# Minibinder trials against 3-oxoacyl-[acyl-carrier-protein] reductase

## Starting design

The target was 3-oxoacyl-[acyl-carrier-protein] reductase, an enzyme of fatty acid synthesis. The binder was a 67-residue minibinder with two strands followed by two helices.

Target sequence: MVESQSLVGKVALITGGSRGIGASIAKEVAKRGAEVVINYNSNKEAADEVINEIEQFGGTAVSFQADVSNYEQSRSLVEQTIDQFGKIDILINNAGITRDRTFKKLSENEWKEVIDTNLNSVYHTTSAVINPMLEQKFGRIINISSFIGQKGGFGQTNYSAAKAGMIGFTKSLALETARRGITVNAVCPGYIETEMVAAIPEDAKEQIIATIPMQRLGTTSEIADAVLFLANNSYMTGQCLNINGGVYM

Starting design: MKRVEVPFKMGDQEFTLTMEADPSSEASVFAFKDKLEGIREFLSHVDGEDKFGLLDALDEIEKRILS

Structures and outcomes alike were computed, not measured: each effect came from comparing how a prediction model rated the interfaces.

In the starting model, binder strand residues Phe8, Met10 and Phe15 lay against target Ala204 and its neighbours. On helix 1, Phe42 sat among target Val197, Ile200, Ile208 and Leu217, while Asp34 and Glu37 paired with target Arg19 and Arg99. The loop after helix 1 ran past target Phe147 and Tyr191. On helix 2, Lys51 paired with target Asp100, and Phe52 lay over Asp100, Arg101, Phe154 and Gly155.

## Trial 1: E41V and F52N

The first pair of mutations was E41V on helix 1 and F52N on helix 2. Glu41 had only light contact with target Arg19, Ile97 and Thr98; Phe52 covered the Asp100–Gly155 patch. The modelled interface deteriorated, and the starting design stayed the running best. Neither new side chain was placed with confidence. Loss of aromatic bulk at 52 may have contributed, but the pair can't be separated.

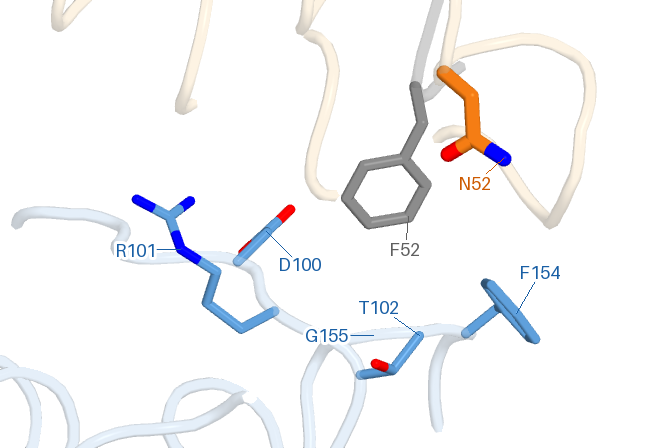
Close-up of F52N, with the old side chain in gray, the new one in orange and target residues Asp100, Arg101, Thr102, Phe154 and Gly155 in blue. Dashes in these pictures mark polar contacts in a single prediction; the discussion ignores those that don't recur across predictions.

## Trial 2: E41K and F42H

This trial joined E41K to F42H, neighbours on helix 1. Glu41 lightly touched target Arg19, Ile97 and Thr98, whereas Phe42 filled a greasy site formed by Val197, Ile200, Ile208 and Leu217. The calculation disfavored the pair, so the running best was kept. The model was unsure of both new side chains. A more polar ring probably suited that nonpolar site less well, though E41K may share the blame.

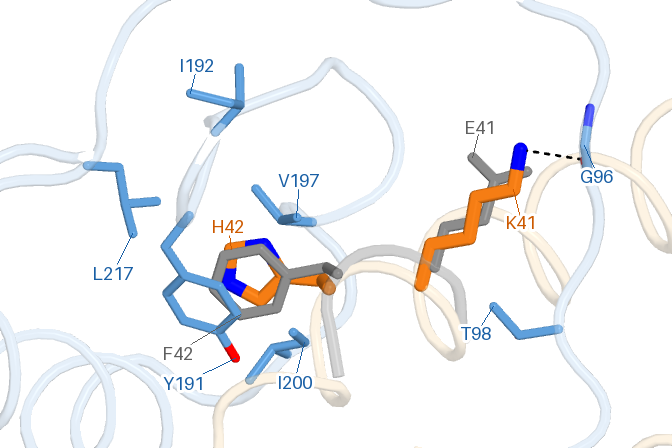
Close-up of F42H and E41K with target residues Gly96, Thr98, Tyr191, Ile192, Val197, Ile200 and Leu217.

## Trial 3: F30R and F52Q

F30R changed helix 1 and F52Q changed helix 2. Phe30 rested on target Ser42 and Asn43; Phe52 held its usual patch from Asp100 to Gly155. In silico the pair performed about level with the running best, which was not replaced. Arg30 kept Asn43 and formed a salt bridge with target Glu45, while Gln52 held no lasting contact. The new charge pairing may have offset the lost aromatic contacts.

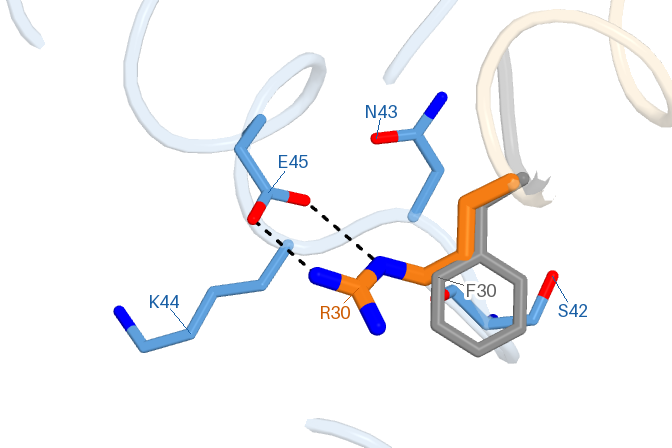
Close-up of F30R with target residues Ser42, Asn43, Lys44 and Glu45.

## Trial 4: E41D

E41D, tested alone, shortened the acidic side chain that lightly touched target Arg19, Ile97 and Thr98. The modelled interface was essentially unchanged, and the running best stood. Asp41 made only slight contact with target Thr98 and Tyr159. Keeping the negative charge is a likely reason so little changed.

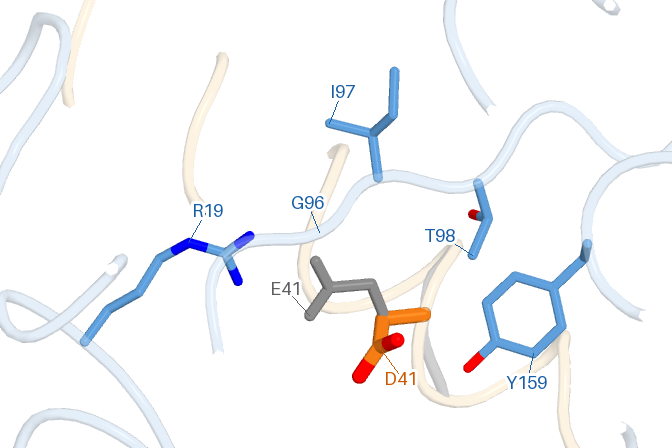
Close-up of E41D with target residues Arg19, Gly96, Ile97, Thr98 and Tyr159.

## Trial 5: I39D and H45W

I39D lay on helix 1 and H45W in the following loop. Ile39 packed against target Ile200. His45 hydrogen-bonded to target Ser146, touched Phe147, Gly190 and Tyr191, and made a backbone hydrogen bond to Tyr191. The double mutant underperformed in silico and was dropped. Neither replacement had a dependable position. An acid facing Ile200 is a plausible problem, but the bulky Trp45 could equally be at fault.

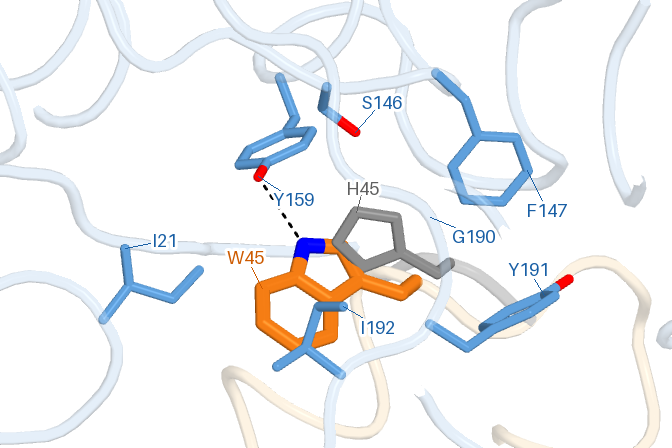
Close-up of H45W with target residues Ile21, Ser146, Phe147, Tyr159, Gly190, Tyr191 and Ile192.

## Trial 6: A27H and F42K

Both mutations, A27H and F42K, were on helix 1. Ala27 grazed target Glu45, and Phe42 occupied the nonpolar site around Ile200 and Leu217. The modelled interface deteriorated sharply; the running best was retained. The poses of His27 and Lys42 were both uncertain. Placing a charge among nonpolar target residues was probably costly, although the share due to A27H is unknown.

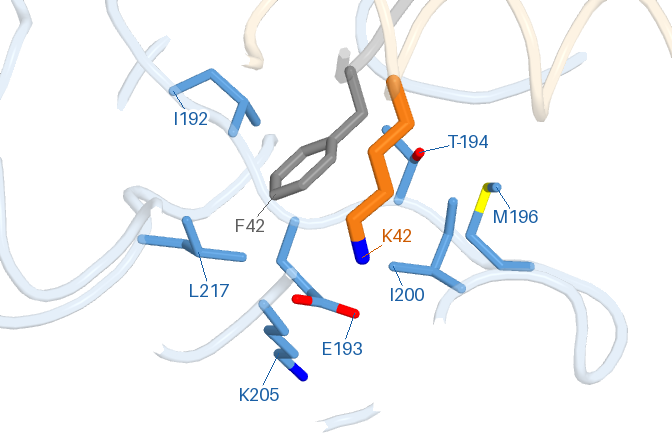
Close-up of F42K with target residues Ile192, Glu193, Thr194, Met196, Ile200, Lys205 and Leu217.

## Trial 7: T18S

T18S trimmed one methyl group from a strand 2 residue that only brushed target Ala199. The calculation put the variant level with the running best, which stayed in place. Ser18 brushed Ala199 just as lightly. So small a change at the interface edge probably had little to act on.

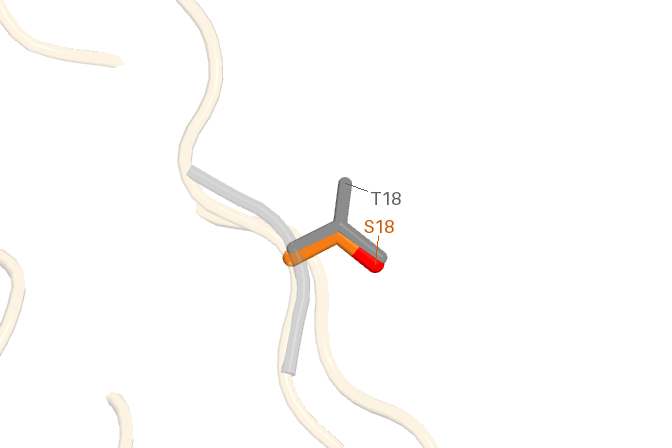
Close-up of T18S, where no target residue is close enough to be drawn.

## Trial 8: F8L and K51L

F8L altered strand 1 and K51L altered helix 2. Phe8 packed on target Pro201 and Ala204; Lys51 formed a salt bridge with Asp100 and a hydrogen bond to the backbone of Phe154. The calculation disfavored the pair, leaving the running best unchanged. Neither leucine was confidently placed. Leucine cannot replace lysine's charge beside Asp100, a likely loss, but F8L was not tested separately.

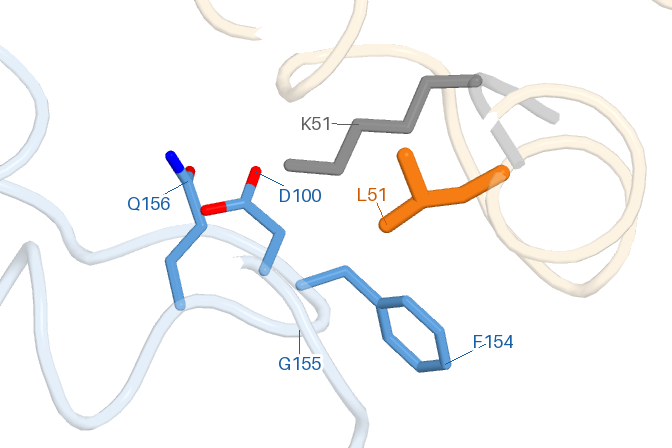
Close-up of K51L with target residues Asp100, Phe154, Gly155 and Gln156.

## Trial 9: F30N and H45G

F30N fell on helix 1 and H45G in the loop. Phe30 packed on target Ser42 and Asn43, while His45 contacted Ser146, Phe147, Gly190 and Tyr191. This pair outperformed the running best by a wide margin in silico, so both mutations were carried forward. Asn30 hydrogen-bonded to the backbone of Ser42 and kept Asn43; Gly45 only skimmed Ile148, Gln156 and Tyr191. Elsewhere, Ala27 now packed on Glu45 and Ile39 on Val197. A polar side chain plausibly suits the Ser42–Asn43 stretch, but the gain can't be divided between the two mutations.

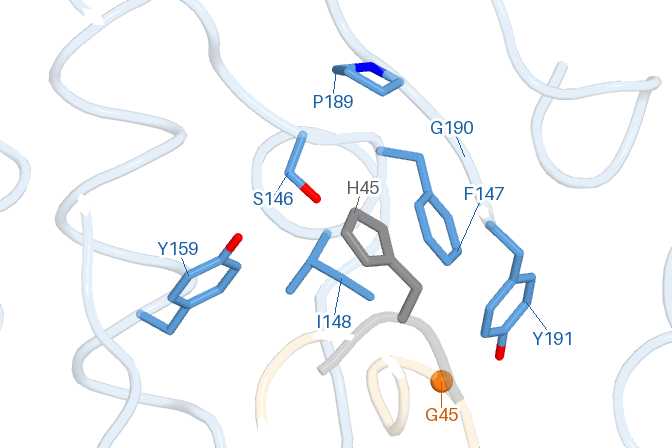
Close-up of H45G with target residues Ser146, Phe147, Ile148, Tyr159, Pro189, Gly190 and Tyr191.

## Trial 10: D34S

D34S was a single mutation on helix 1. Asp34 had packed on target Arg19 and Asn43, with a salt bridge to the first and a hydrogen bond to the second. The modelled interface deteriorated, and the running best held. Ser34 made only faint contact with Arg19, Asn43 and Met196, and the hydrogen bond from binder Glu37 to Thr98 also vanished. Loss of the negative charge facing Arg19 is the likeliest reason.

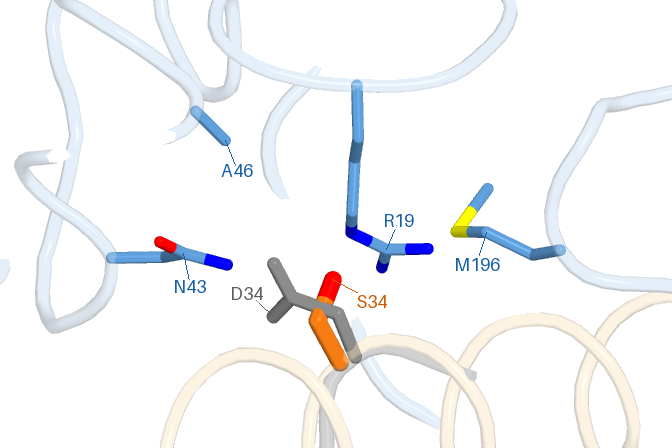
Close-up of D34S with target residues Arg19, Asn43, Ala46 and Met196.

## Trial 11: F15H and L55M

F15H was on strand 2 and L55M on helix 2. Phe15 packed on target Pro201, Asp203 and Ala204; Leu55 hardly met Asp100. The pair was neither clearly favored nor disfavored, and the running best remained. His15 gained hydrogen bonds to Asp203 and Gln207 but left Pro201, while Met55 packed on Asp100. Polar contacts may have compensated for lost greasy ones.

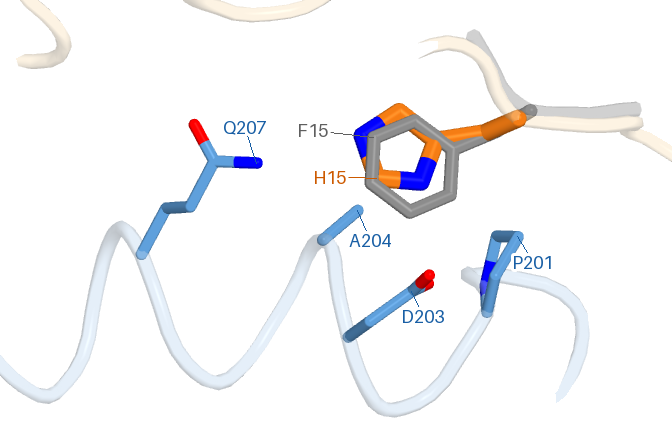
Close-up of F15H with target residues Pro201, Asp203, Ala204 and Gln207.

## Trial 12: A27G and N30S

A27G and N30S sat one turn apart on helix 1. Ala27 packed on target Glu45; Asn30 hydrogen-bonded to the Ser42 backbone and touched Asn43. In silico the double mutant underperformed, so the running best was unchanged. Ser30 preserved both of those contacts, but Gly27 lost Glu45. The missing methyl group at 27 may explain the drop, though N30S was not isolated.

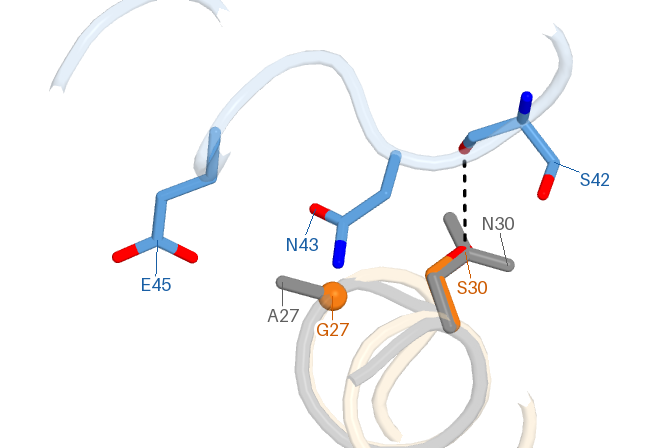
Close-up of N30S and A27G with target residues Ser42, Asn43 and Glu45.

## Trial 13: A31I and K51M

A31I enlarged a helix 1 residue, and K51M replaced a helix 2 lysine. Ala31 lightly touched target Arg19 and Asn43; Lys51 paired with Asp100 and hydrogen-bonded to the Phe154 backbone. The modelled interface deteriorated, and the running best was kept. Ile31 only grazed Asn43. Met51 packed on Phe154 without the salt bridge, and binder Phe52 shifted from Asp100 towards Thr102. Losing the charge pairing is a reasonable explanation, with A31I a possible contributor.

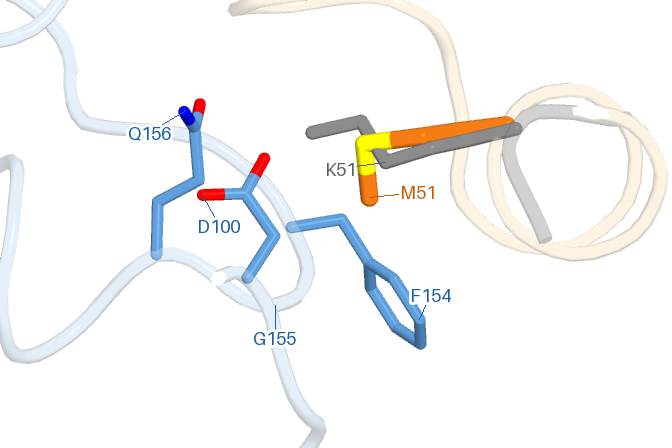
Close-up of K51M with target residues Asp100, Phe154, Gly155 and Gln156.

## Trial 14: E41Y

E41Y was tested alone on helix 1. In the running best, Glu41 packed on target Thr98 and hydrogen-bonded to Tyr159. The calculation strongly disfavored the change, which was discarded. Tyr41 packed on Gly96, Thr98 and Tyr159, yet hydrogen bonds were lost from binder Met10, Glu37 and Ser44. The larger side chain may have disturbed its surroundings.

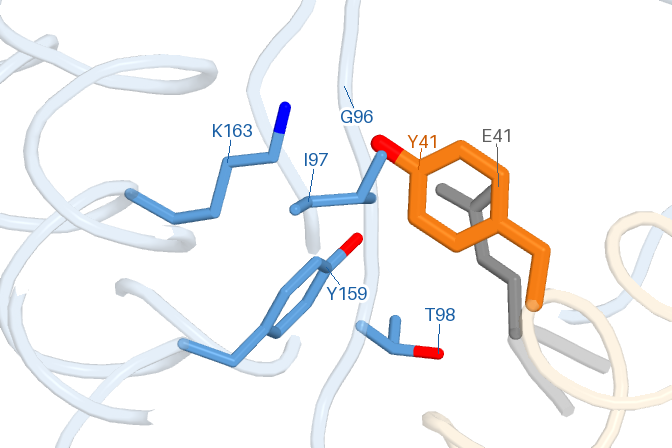
Close-up of E41Y with target residues Gly96, Ile97, Thr98, Tyr159 and Lys163.

## Trial 15: R40S

R40S, another single mutation, replaced a long, charged helix 1 side chain that only skimmed target Thr98 and Asp100. The modelled interface improved, and R40S joined F30N and H45G in the running best. Ser40 hydrogen-bonded to Thr98. A short polar side chain probably matched this polar neighbour better than arginine did.

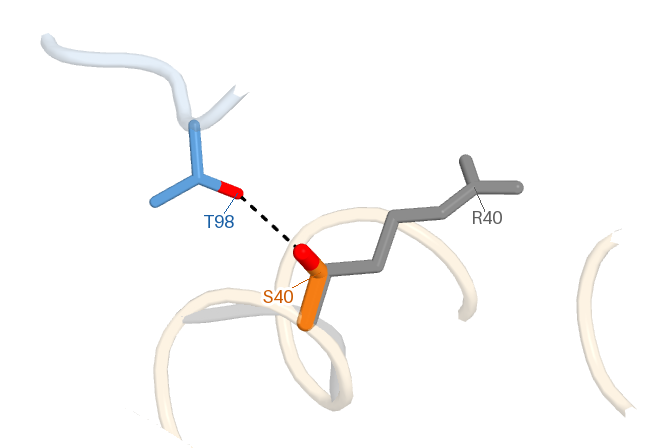
Close-up of R40S with target residue Thr98.

## Trial 16: A27S and L54Q

A27S was on helix 1 and L54Q on helix 2. Ala27 packed on target Glu45, and Leu54 had slight contact with Ile200. The modelled interface became much worse, and the running best was not replaced. Ser27 still packed on Glu45, but Gln54 had no stable contact; Lys51 lost its hydrogen bond to the Phe154 backbone, and Phe52 drew away from Asp100 and Arg101. A polar side chain at 54 may have been unsuitable, though the pair leaves this open.

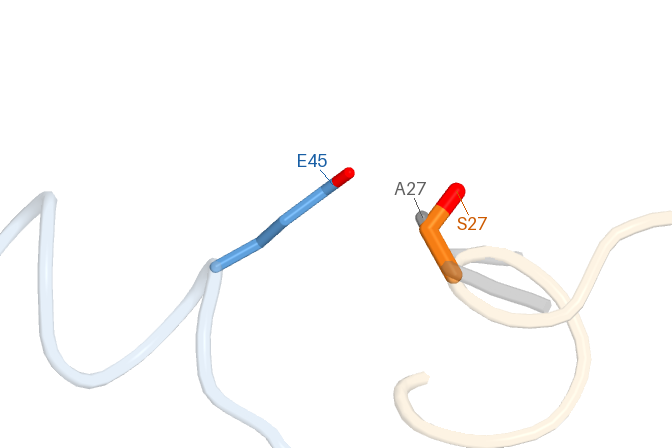
Close-up of A27S with target residue Glu45.

## Final design

The overall best was the design carrying F30N, R40S and H45G, favored by a wide margin over the start in the calculation.

Final design: MKRVEVPFKMGDQEFTLTMEADPSSEASVNAFKDKLEGISEFLSGVDGEDKFGLLDALDEIEKRILS

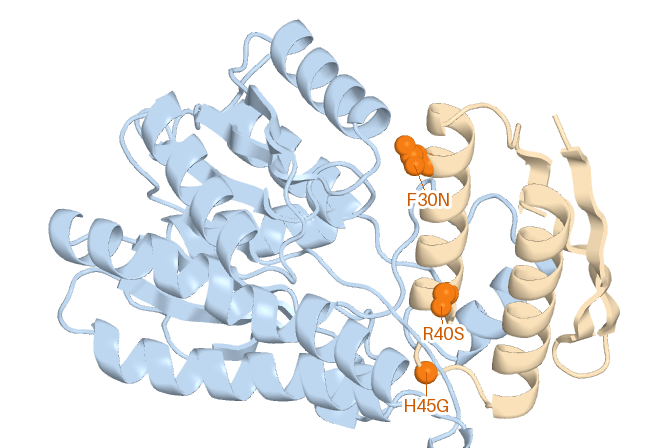
The whole final complex, with the target in pale blue, the binder in pale orange and the side chains that differ from the start as orange spheres.

## What this target wants from a binder

The predictions favor a nonpolar centre framed by charged and polar contacts. Phe42 appears to suit the site formed by target Val197, Ile200, Ile208 and Leu217: histidine and lysine both fared worse there, though always with a second mutation. Phe8 and Ile39 add nonpolar contacts, but their replacements were also tested only in pairs. Position 15 looked more tolerant, since histidine, paired with L55M, held level.

Acids are favored on the side of helix 1 facing target Arg19 and Thr98. Asp34 has the clearest support, from a single mutation. At 41, aspartate matched glutamate and tyrosine was much worse; valine and lysine remain unresolved. Lys51 is the likely choice beside Asp100, as leucine and methionine both came with losses, again in pairs.

Small or polar side chains are favored at three places: serine at 40, asparagine at 30 and glycine at 45, the last two supported only together. Ala27 is best left alone for now, because every pair that changed it did worse. Phe52 is less certain: its contacts are broad, yet one pair that removed them held level.

The things to avoid are charge in the nonpolar centre, loss of the acid facing Arg19, and bulk at 41.